Researcher: The target is a copper-binding protein from Casimicrobium huifangae, possibly just one domain, and the binder is a nanobody.

Target: MKLKNISPLLLALLTAAALISNSHAADDAKVADKSGKAIVSHTAIGVVKKLDAKSGSVVLAHEPVKSIDWPSMTMAFKVKNPTLFDKLTEGKKIEFVFTQQGRDYVVEAVK

Starting design: DVQLVESGGGLVQPGGSLRLSCAASESISSFDAMAWYRQGPGEQRELVAVIQDEITLYYADSVKGRFTISRDNAKNMVYLLMSNLRPEDTAVYYCNRIGEDPWGQGTQVTVSS

Backbone model:
Amino acid sequence: MKLKNISPLLLALLTAAALISNSHAADDAKVADKSGKAIVSHTAIGVVKKLDAKSGSVVLAHEPVKSIDWPSMTMAFKVKNPTLFDKLTEGKKIEFVFTQQGRDYVVEAVK
Amino acid sequence: DVQLVESGGGLVQPGGSLRLSCAASESISSFDAMAWYRQGPGEQRELVAVIQDEITLYYADSVKGRFTISRDNAKNMVYLLMSNLRPEDTAVYYCNRIGEDPWGQGTQVTVSS
Repeated sequence: MKLKNISPLLLALLTAAALISNSHAADDAKVADKSGKAIVSHTAIGVVKKLDAKSGSVVLAHEPVKSIDWPSMTMAFKVKNPTLFDKLTEGKKIEFVFTQQGRDYVVEAVK
Repeated sequence: DVQLVESGGGLVQPGGSLRLSCAASESISSFDAMAWYRQGPGEQRELVAVIQDEITLYYADSVKGRFTISRDNAKNMVYLLMSNLRPEDTAVYYCNRIGEDPWGQGTQVTVSS
């Protein structure tokens, strides 16, 4: 279970071809060998407080995100895929997937 | 990447105040969610406060009403004003973007009579 020095490995499955995966489409992890650093997806639940389609941002009042020890917060996320705007209705409680991409926290999917 | 340097810690009596500073090597974007964390002796690191742009997003229950996070985007600075300090606030305090590695050296705050 635990060989951990290598960063956050918690999945049993993974090795398929790479040790760490990245994803842009709310799918499971993908092989990401070239940087040695995986992009990790996190699933969260929150209420859409404000969508700003011009700036590509959404403010979400999200419940705690246990995978990264975040408490509940109301914070802005980026939305780079405009097809998600129709699913980000103000006032609605949603389940969403996000990743950290450099300086941005990016919503990748709305379930 | 952006380097963050904490300063302003020290020894202070219970009930005292300190202002911690976090200097960034590059501009801090309004989208950066900047955080103060602390780690006391033998404890796990704890999230203390979060700010995005000039809007405070979070305070830990243990510091609400006593600590104030703020930022000055023109100076690339994030601050933590700590008032009415208690021995339980003794820790090394770290500044970072929320959820980021690696960590800086931090700044030691010791609240002791």

How does the nanobody sit?

Modeller: The structures are computed, so every effect on binding is a prediction rather than a measurement. Numbering runs sequentially along each chain, with no antibody scheme.

The binder's L47, V50, L57, Y58 and I98 cover a hydrophobic patch formed by target W70, P71, M73 and M75. Binder F31 rests against target S57, A76, F77 and K78. Binder Q52, I98 and E100 hydrogen-bond to the target's A76 backbone, Y105 and Q100, respectively. Target R103 forms a salt bridge with binder E26 and a hydrogen bond with the backbone of binder S27, and also lies against binder R97.

Researcher: What does R97K do in CDR3?

Modeller: It makes a poorer predicted binder. Arginine packs against target R103 despite their shared charge, and with lysine no reliable pose emerges. Lysine may keep the repulsion while losing the flat guanidinium group that can stack.

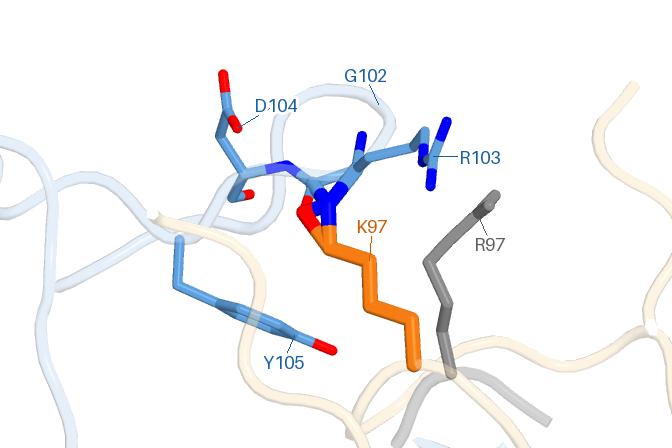
R97K near target R103 and Y105, with the old side chain gray, the new one orange and target residues blue. Here and below, any dashes link polar atoms that lie close in one sampled model; the text counts only contacts that most of the models share.

Researcher: And V50W, in CDR2?

Modeller: That mutant is a poorer predicted binder. Valine touches target M73, whereas tryptophan leaves the placement uncertain. The large ring probably lacks room there.

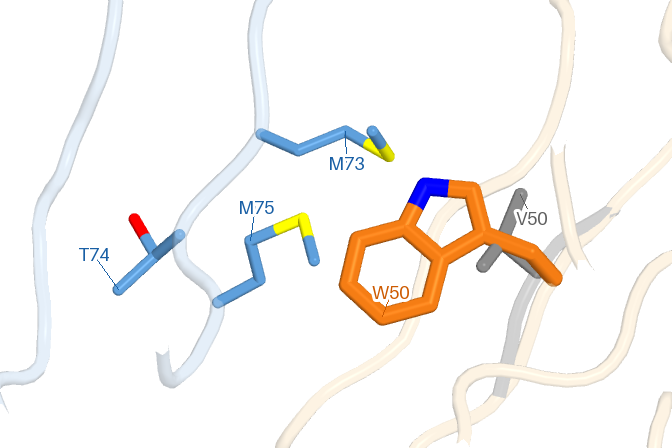
V50W laid onto the earlier pose, beside target M73, T74 and M75.

Researcher: What about Q52N+L57V, also in CDR2?

Modeller: The pair gives a poorer predicted binder, with no dependable pose. In the baseline, Q52 hydrogen-bonds to the target's A76 backbone, and L57 lies on target M73 and M75. Both replacements are shorter and may fall out of reach, but their effects can't be separated.

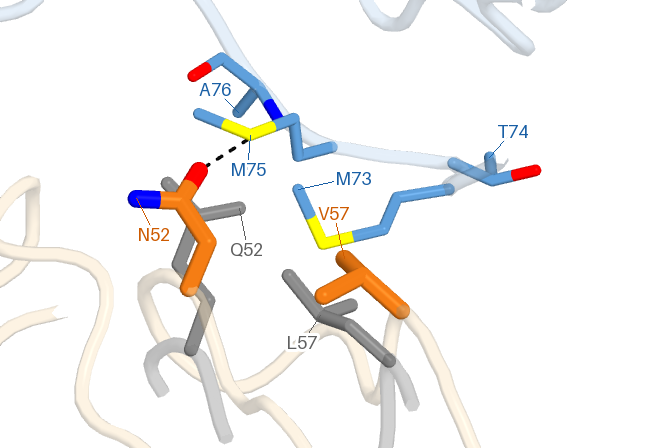
Q52N+L57V beside target M73, M75 and A76.

Researcher: How does Y58W+G99S fare?

Modeller: It is a better predicted binder and becomes the baseline. In CDR2, tryptophan covers target P71 and M73 as tyrosine does. In CDR3, glycine only grazes target W70, while serine hydrogen-bonds to it. The pose shifts, and binder D32 gains a salt bridge to target R103. The new polar contacts plausibly help, though neither mutation can take sole credit.

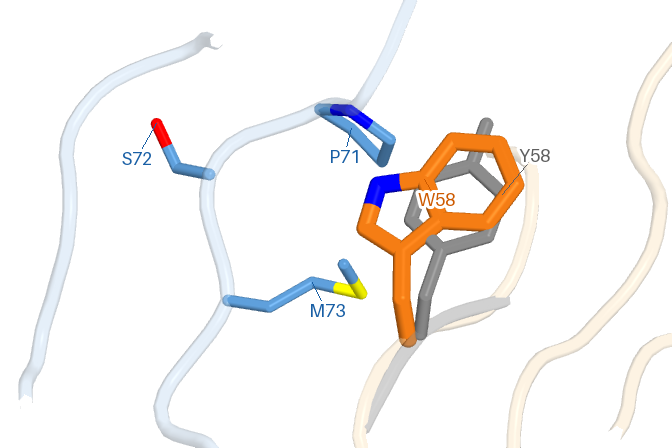
Y58W beside target P71 and M73, with the old binder laid onto the new pose.

Researcher: What happens with D32N, in CDR1?

Modeller: The result is a much poorer predicted binder. Asparagine is about the size of aspartate but lacks the charge for the salt bridge to target R103, and the pose becomes unreliable. That suggests the charge matters in this baseline.

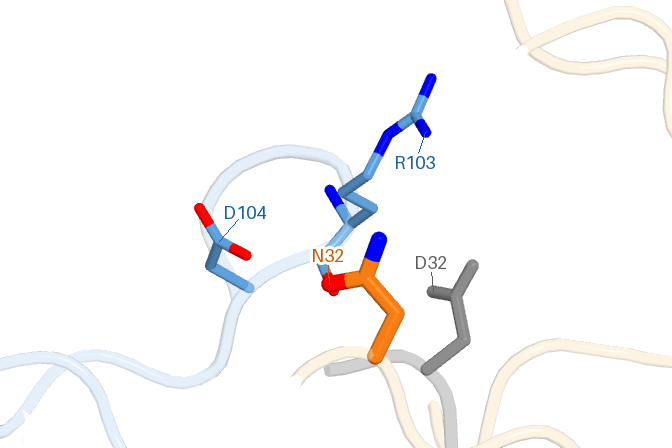
D32N near target R103 and D104.

Researcher: And I98V, in CDR3?

Modeller: This is a much poorer predicted binder too. Isoleucine lies against target W70 and M73, with a backbone hydrogen bond to target Y105. Valine yields no trustworthy pose, so a single methyl group may be needed to fill this hydrophobic spot.

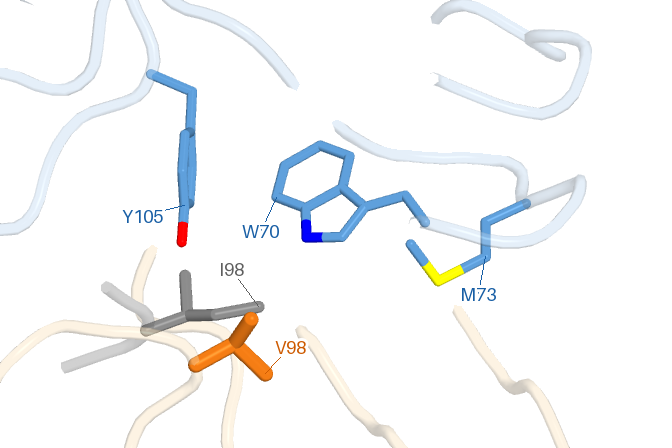
I98V among target W70, M73 and Y105.

Researcher: What comes of R97Y+S99D?

Modeller: Predicted binding is about level, and the baseline stays. Tyrosine lies against target R103 without arginine's repulsion, while aspartate keeps the hydrogen bond to target W70 and also packs against it. However, binder E26 and D32 lose their salt bridges to R103, and binder F31 leaves target F77. Gains and losses may cancel.

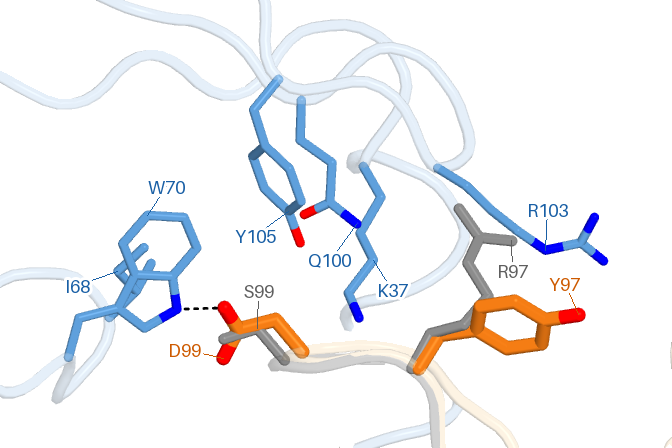
R97Y+S99D near target W70 and R103, with the old binder laid onto the new pose.

Researcher: How about W58Y+E100G?

Modeller: A much poorer predicted binder results, without a credible pose. The baseline has W58 on target P71 and M73, and E100 hydrogen-bonded to target Q100. Glycine cannot make that side-chain bond and may loosen CDR3. Since tyrosine fits at 58 in the starting design, I suspect E100G, though it isn't isolated.

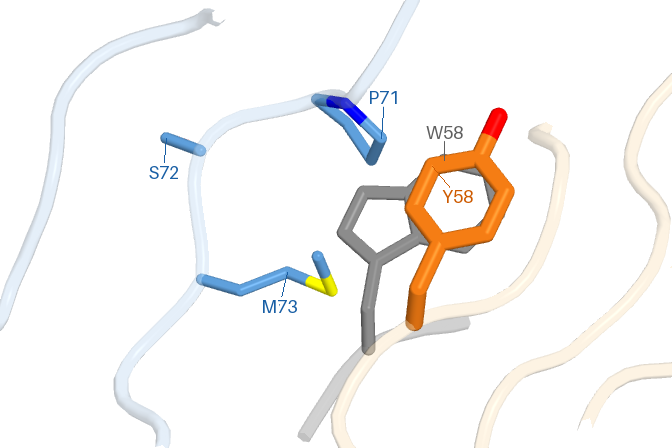
W58Y beside target P71, S72 and M73.

Researcher: And A33L+W58Y?

Modeller: This one is a better predicted binder and is carried forward. In CDR1, alanine scarcely reaches target M75 and Y105, but leucine packs against both and against target W70. Tyrosine at 58 keeps the contacts with target P71 and M73. The pose shifts, binder D32 packs against target R103, and binder I98 loses its backbone bond to Y105. Leucine filling a hydrophobic gap is the likely benefit, although both mutations arrive together.

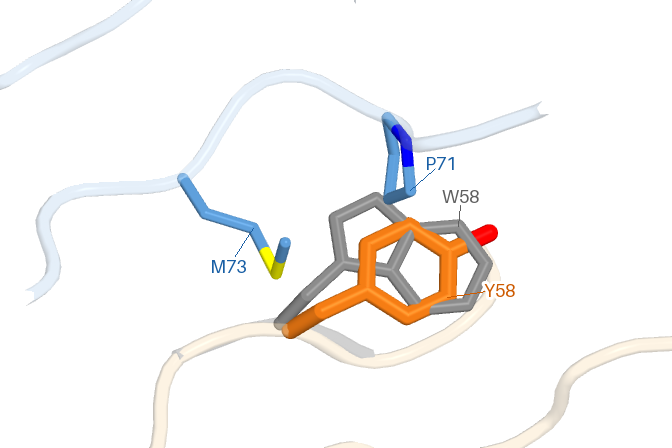
W58Y beside target P71 and M73, with the old binder laid onto the new pose.

Researcher: What does D101W do in CDR3?

Modeller: It is neither a better nor a poorer predicted binder to any clear degree, so it isn't kept. The pose moves, but neither residue makes lasting contact with the target.

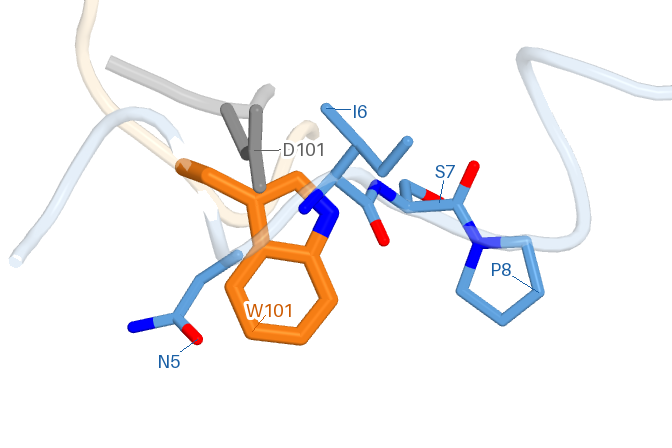
D101W with target N5, I6, S7 and P8, the old binder laid onto the new pose.

Researcher: What about Y58I?

Modeller: Isoleucine makes it a poorer predicted binder. It still touches target P71 and M73, and binder S29 gains contact with target R103, but binder V50 and L57 both come off M73. An aromatic ring at 58 may hold its CDR2 neighbours against the patch.

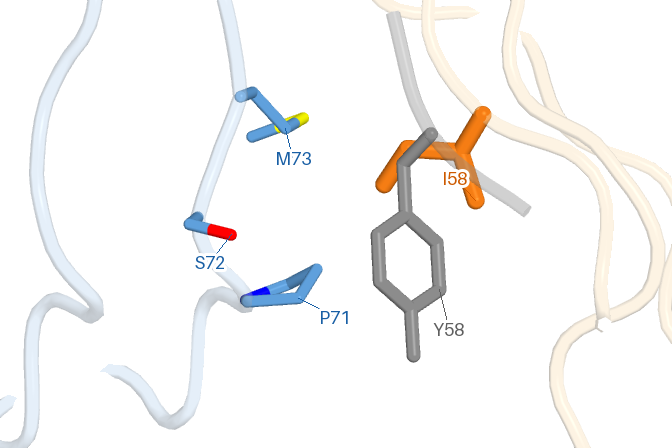
Y58I beside target P71, S72 and M73.

Researcher: How does D32R+P102V turn out?

Modeller: It is a much poorer predicted binder, and its placement is uncertain. Binder D32 lies against target R103, so arginine would put like charges together. Binder P102 has no stable target contact, but replacing it could alter the shape of CDR3, so either mutation may contribute.

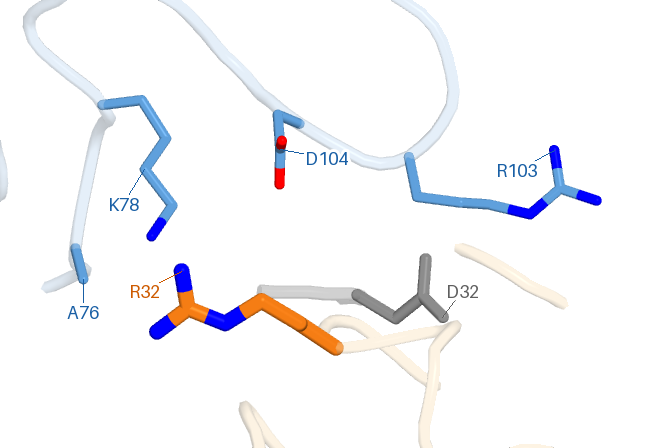
D32R near target K78, R103 and D104.

Researcher: And L57Y+Y58R?

Modeller: Those mutations produce a much poorer predicted binder. Leucine covers target M73 and M75, whereas tyrosine merely brushes target T74. Arginine at 58 stays on target P71 and M73 and adds a hydrogen bond to the target's S72 backbone. In the shifted pose, binder T56 reaches M75 but binder V50 leaves M73. The new contacts apparently don't repay the lost hydrophobic packing.

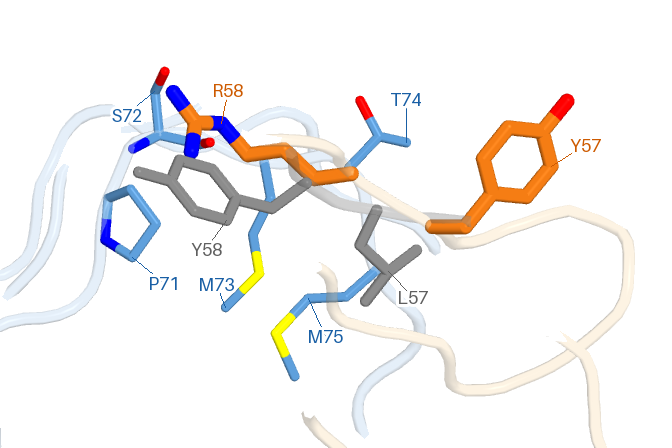
L57Y+Y58R along target P71 to M75.

Researcher: What do we get from L33I+S99T?

Modeller: We get a much poorer predicted binder. Isoleucine keeps target M75 and Y105 but misses target W70. In this baseline, serine hydrogen-bonds to W70 and the target's I68 backbone, while threonine only skims target Q100 and Y105. The pose shifts, and binder I98 regains its backbone bond to Y105. Both new residues branch close to the backbone, which may hinder a snug fit around W70.

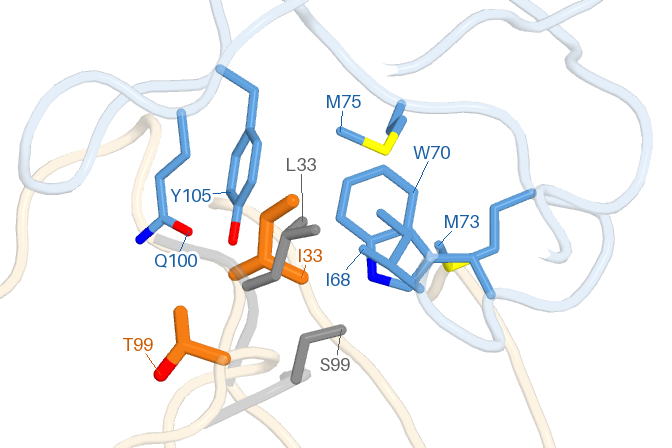
L33I+S99T near target I68, W70, M75 and Y105.

Researcher: What about R97Y alone?

Modeller: It is a better predicted binder and becomes the baseline. Tyrosine replaces a like-charge contact with a neutral ring against target R103, which could allow a cation–π interaction. The pose shifts, and binder I98 packs against target Y105, while binder E26 loses its salt bridge to R103. The earlier R97Y+S99D mutant has a different baseline, so its level result can't be pinned on S99D.

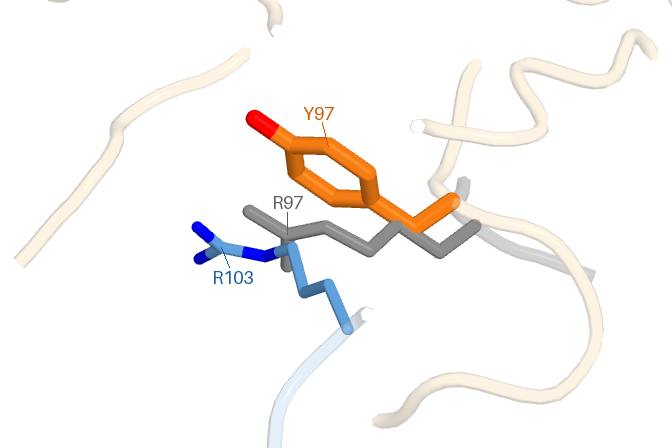
R97Y beside target R103.

Researcher: How does F31V+L57F do?

Modeller: That combination is a much poorer predicted binder. F31 in CDR1 rests on target S57, A76 and K78, but valine hardly touches anything except target D104. Phenylalanine at binder position 57 gives up target M73 and M75 and just grazes target T74, much like tyrosine there. Binder T56 gains a hydrogen bond to the T74 backbone and packs against T74 and M75, seemingly too little to compensate.

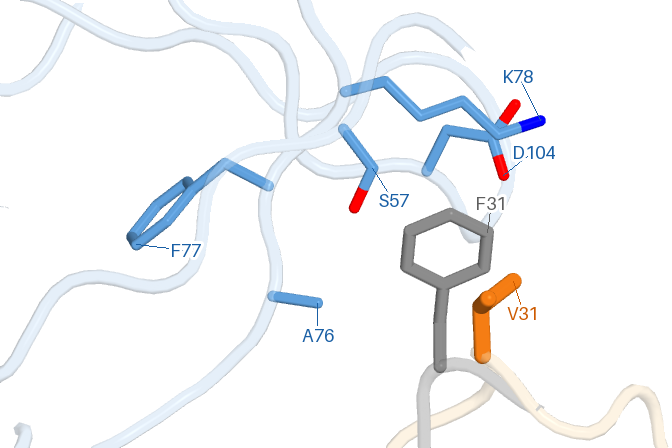
F31V near target S57, A76, K78 and D104.

Researcher: And S99P+E100P?

Modeller: The prolines make a much poorer predicted binder. Position 99 trades its hydrogen bond to target W70 for packing on target Q100 and Y105, and position 100 loses its bond to Q100. The pose shifts, with binder I98 leaving Y105 and binder D101 gaining a salt bridge to target R103. Besides removing polar side chains, consecutive prolines may force an unsuitable loop shape.

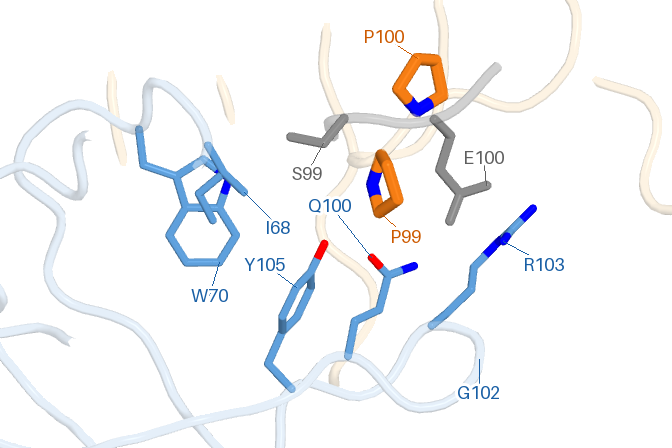
S99P+E100P near target W70, Q100, R103 and Y105.

Researcher: What does Y97Q do?

Modeller: It gives a poorer predicted binder. Glutamine still lies against target R103, and binder E26 and S27 recover their salt bridge and backbone hydrogen bond to it. Since glutamine is also neutral, tyrosine's ring probably offers something beyond removing a charge.

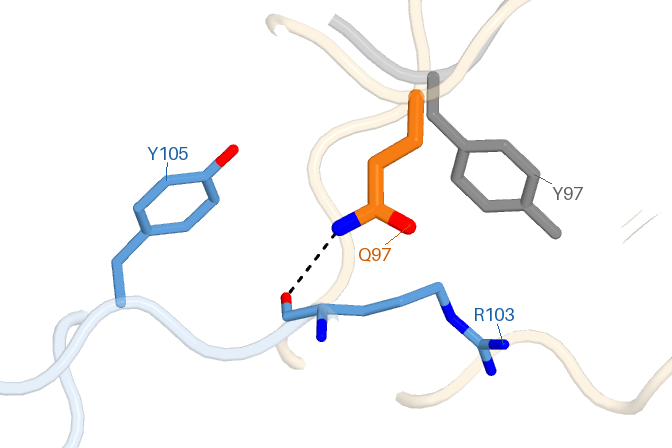
Y97Q beside target R103 and Y105.

Researcher: Which design is best overall?

Modeller: The one carrying A33L+R97Y+G99S, with position 58 back to tyrosine. It is a much better predicted binder than the start, and its interface is modelled with confidence.

Final design: DVQLVESGGGLVQPGGSLRLSCAASESISSFDLMAWYRQGPGEQRELVAVIQDEITLYYADSVKGRFTISRDNAKNMVYLLMSNLRPEDTAVYYCNYISEDPWGQGTQVTVSS

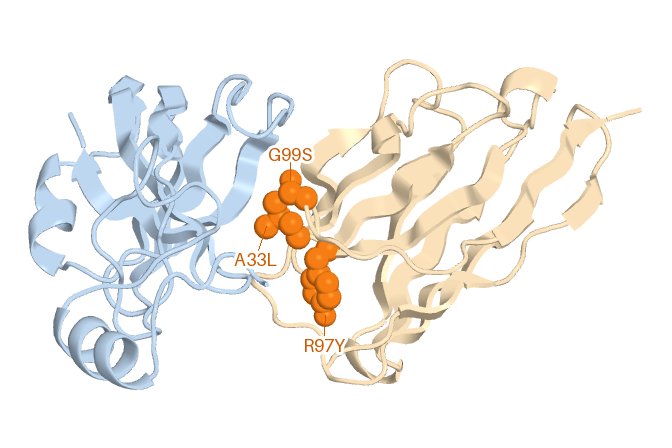
The final complex, with the target pale blue, the binder pale orange and side chains that differ from the start as orange spheres.

Researcher: So what does this target want from a binder?

Modeller: The predictions favor close hydrophobic packing over target W70, P71, M73, M75 and Y105. On the binder, that means leucine at 33 and 57, isoleucine at 98, a compact valine at 50 and an aromatic ring at 58, alongside framework L47. Binder F31 covers the area around target A76.

They also favor keeping binder Q52, S99 and E100, which hydrogen-bond to the target's A76 backbone, W70 and Q100. The evidence for these, and for binder positions 31, 33 and 57, comes from paired mutations and is less certain. Near target R103, they favor tyrosine at binder position 97 and aspartate at 32, although D32's salt bridge is absent from the final model.

The predictions argue against positive charge facing R103, bulky rings at binder positions 50 and 57, a shorter side chain at 98, and glycine or proline at 100. New polar contacts are not expected to pay off when they cost packing on the hydrophobic patch.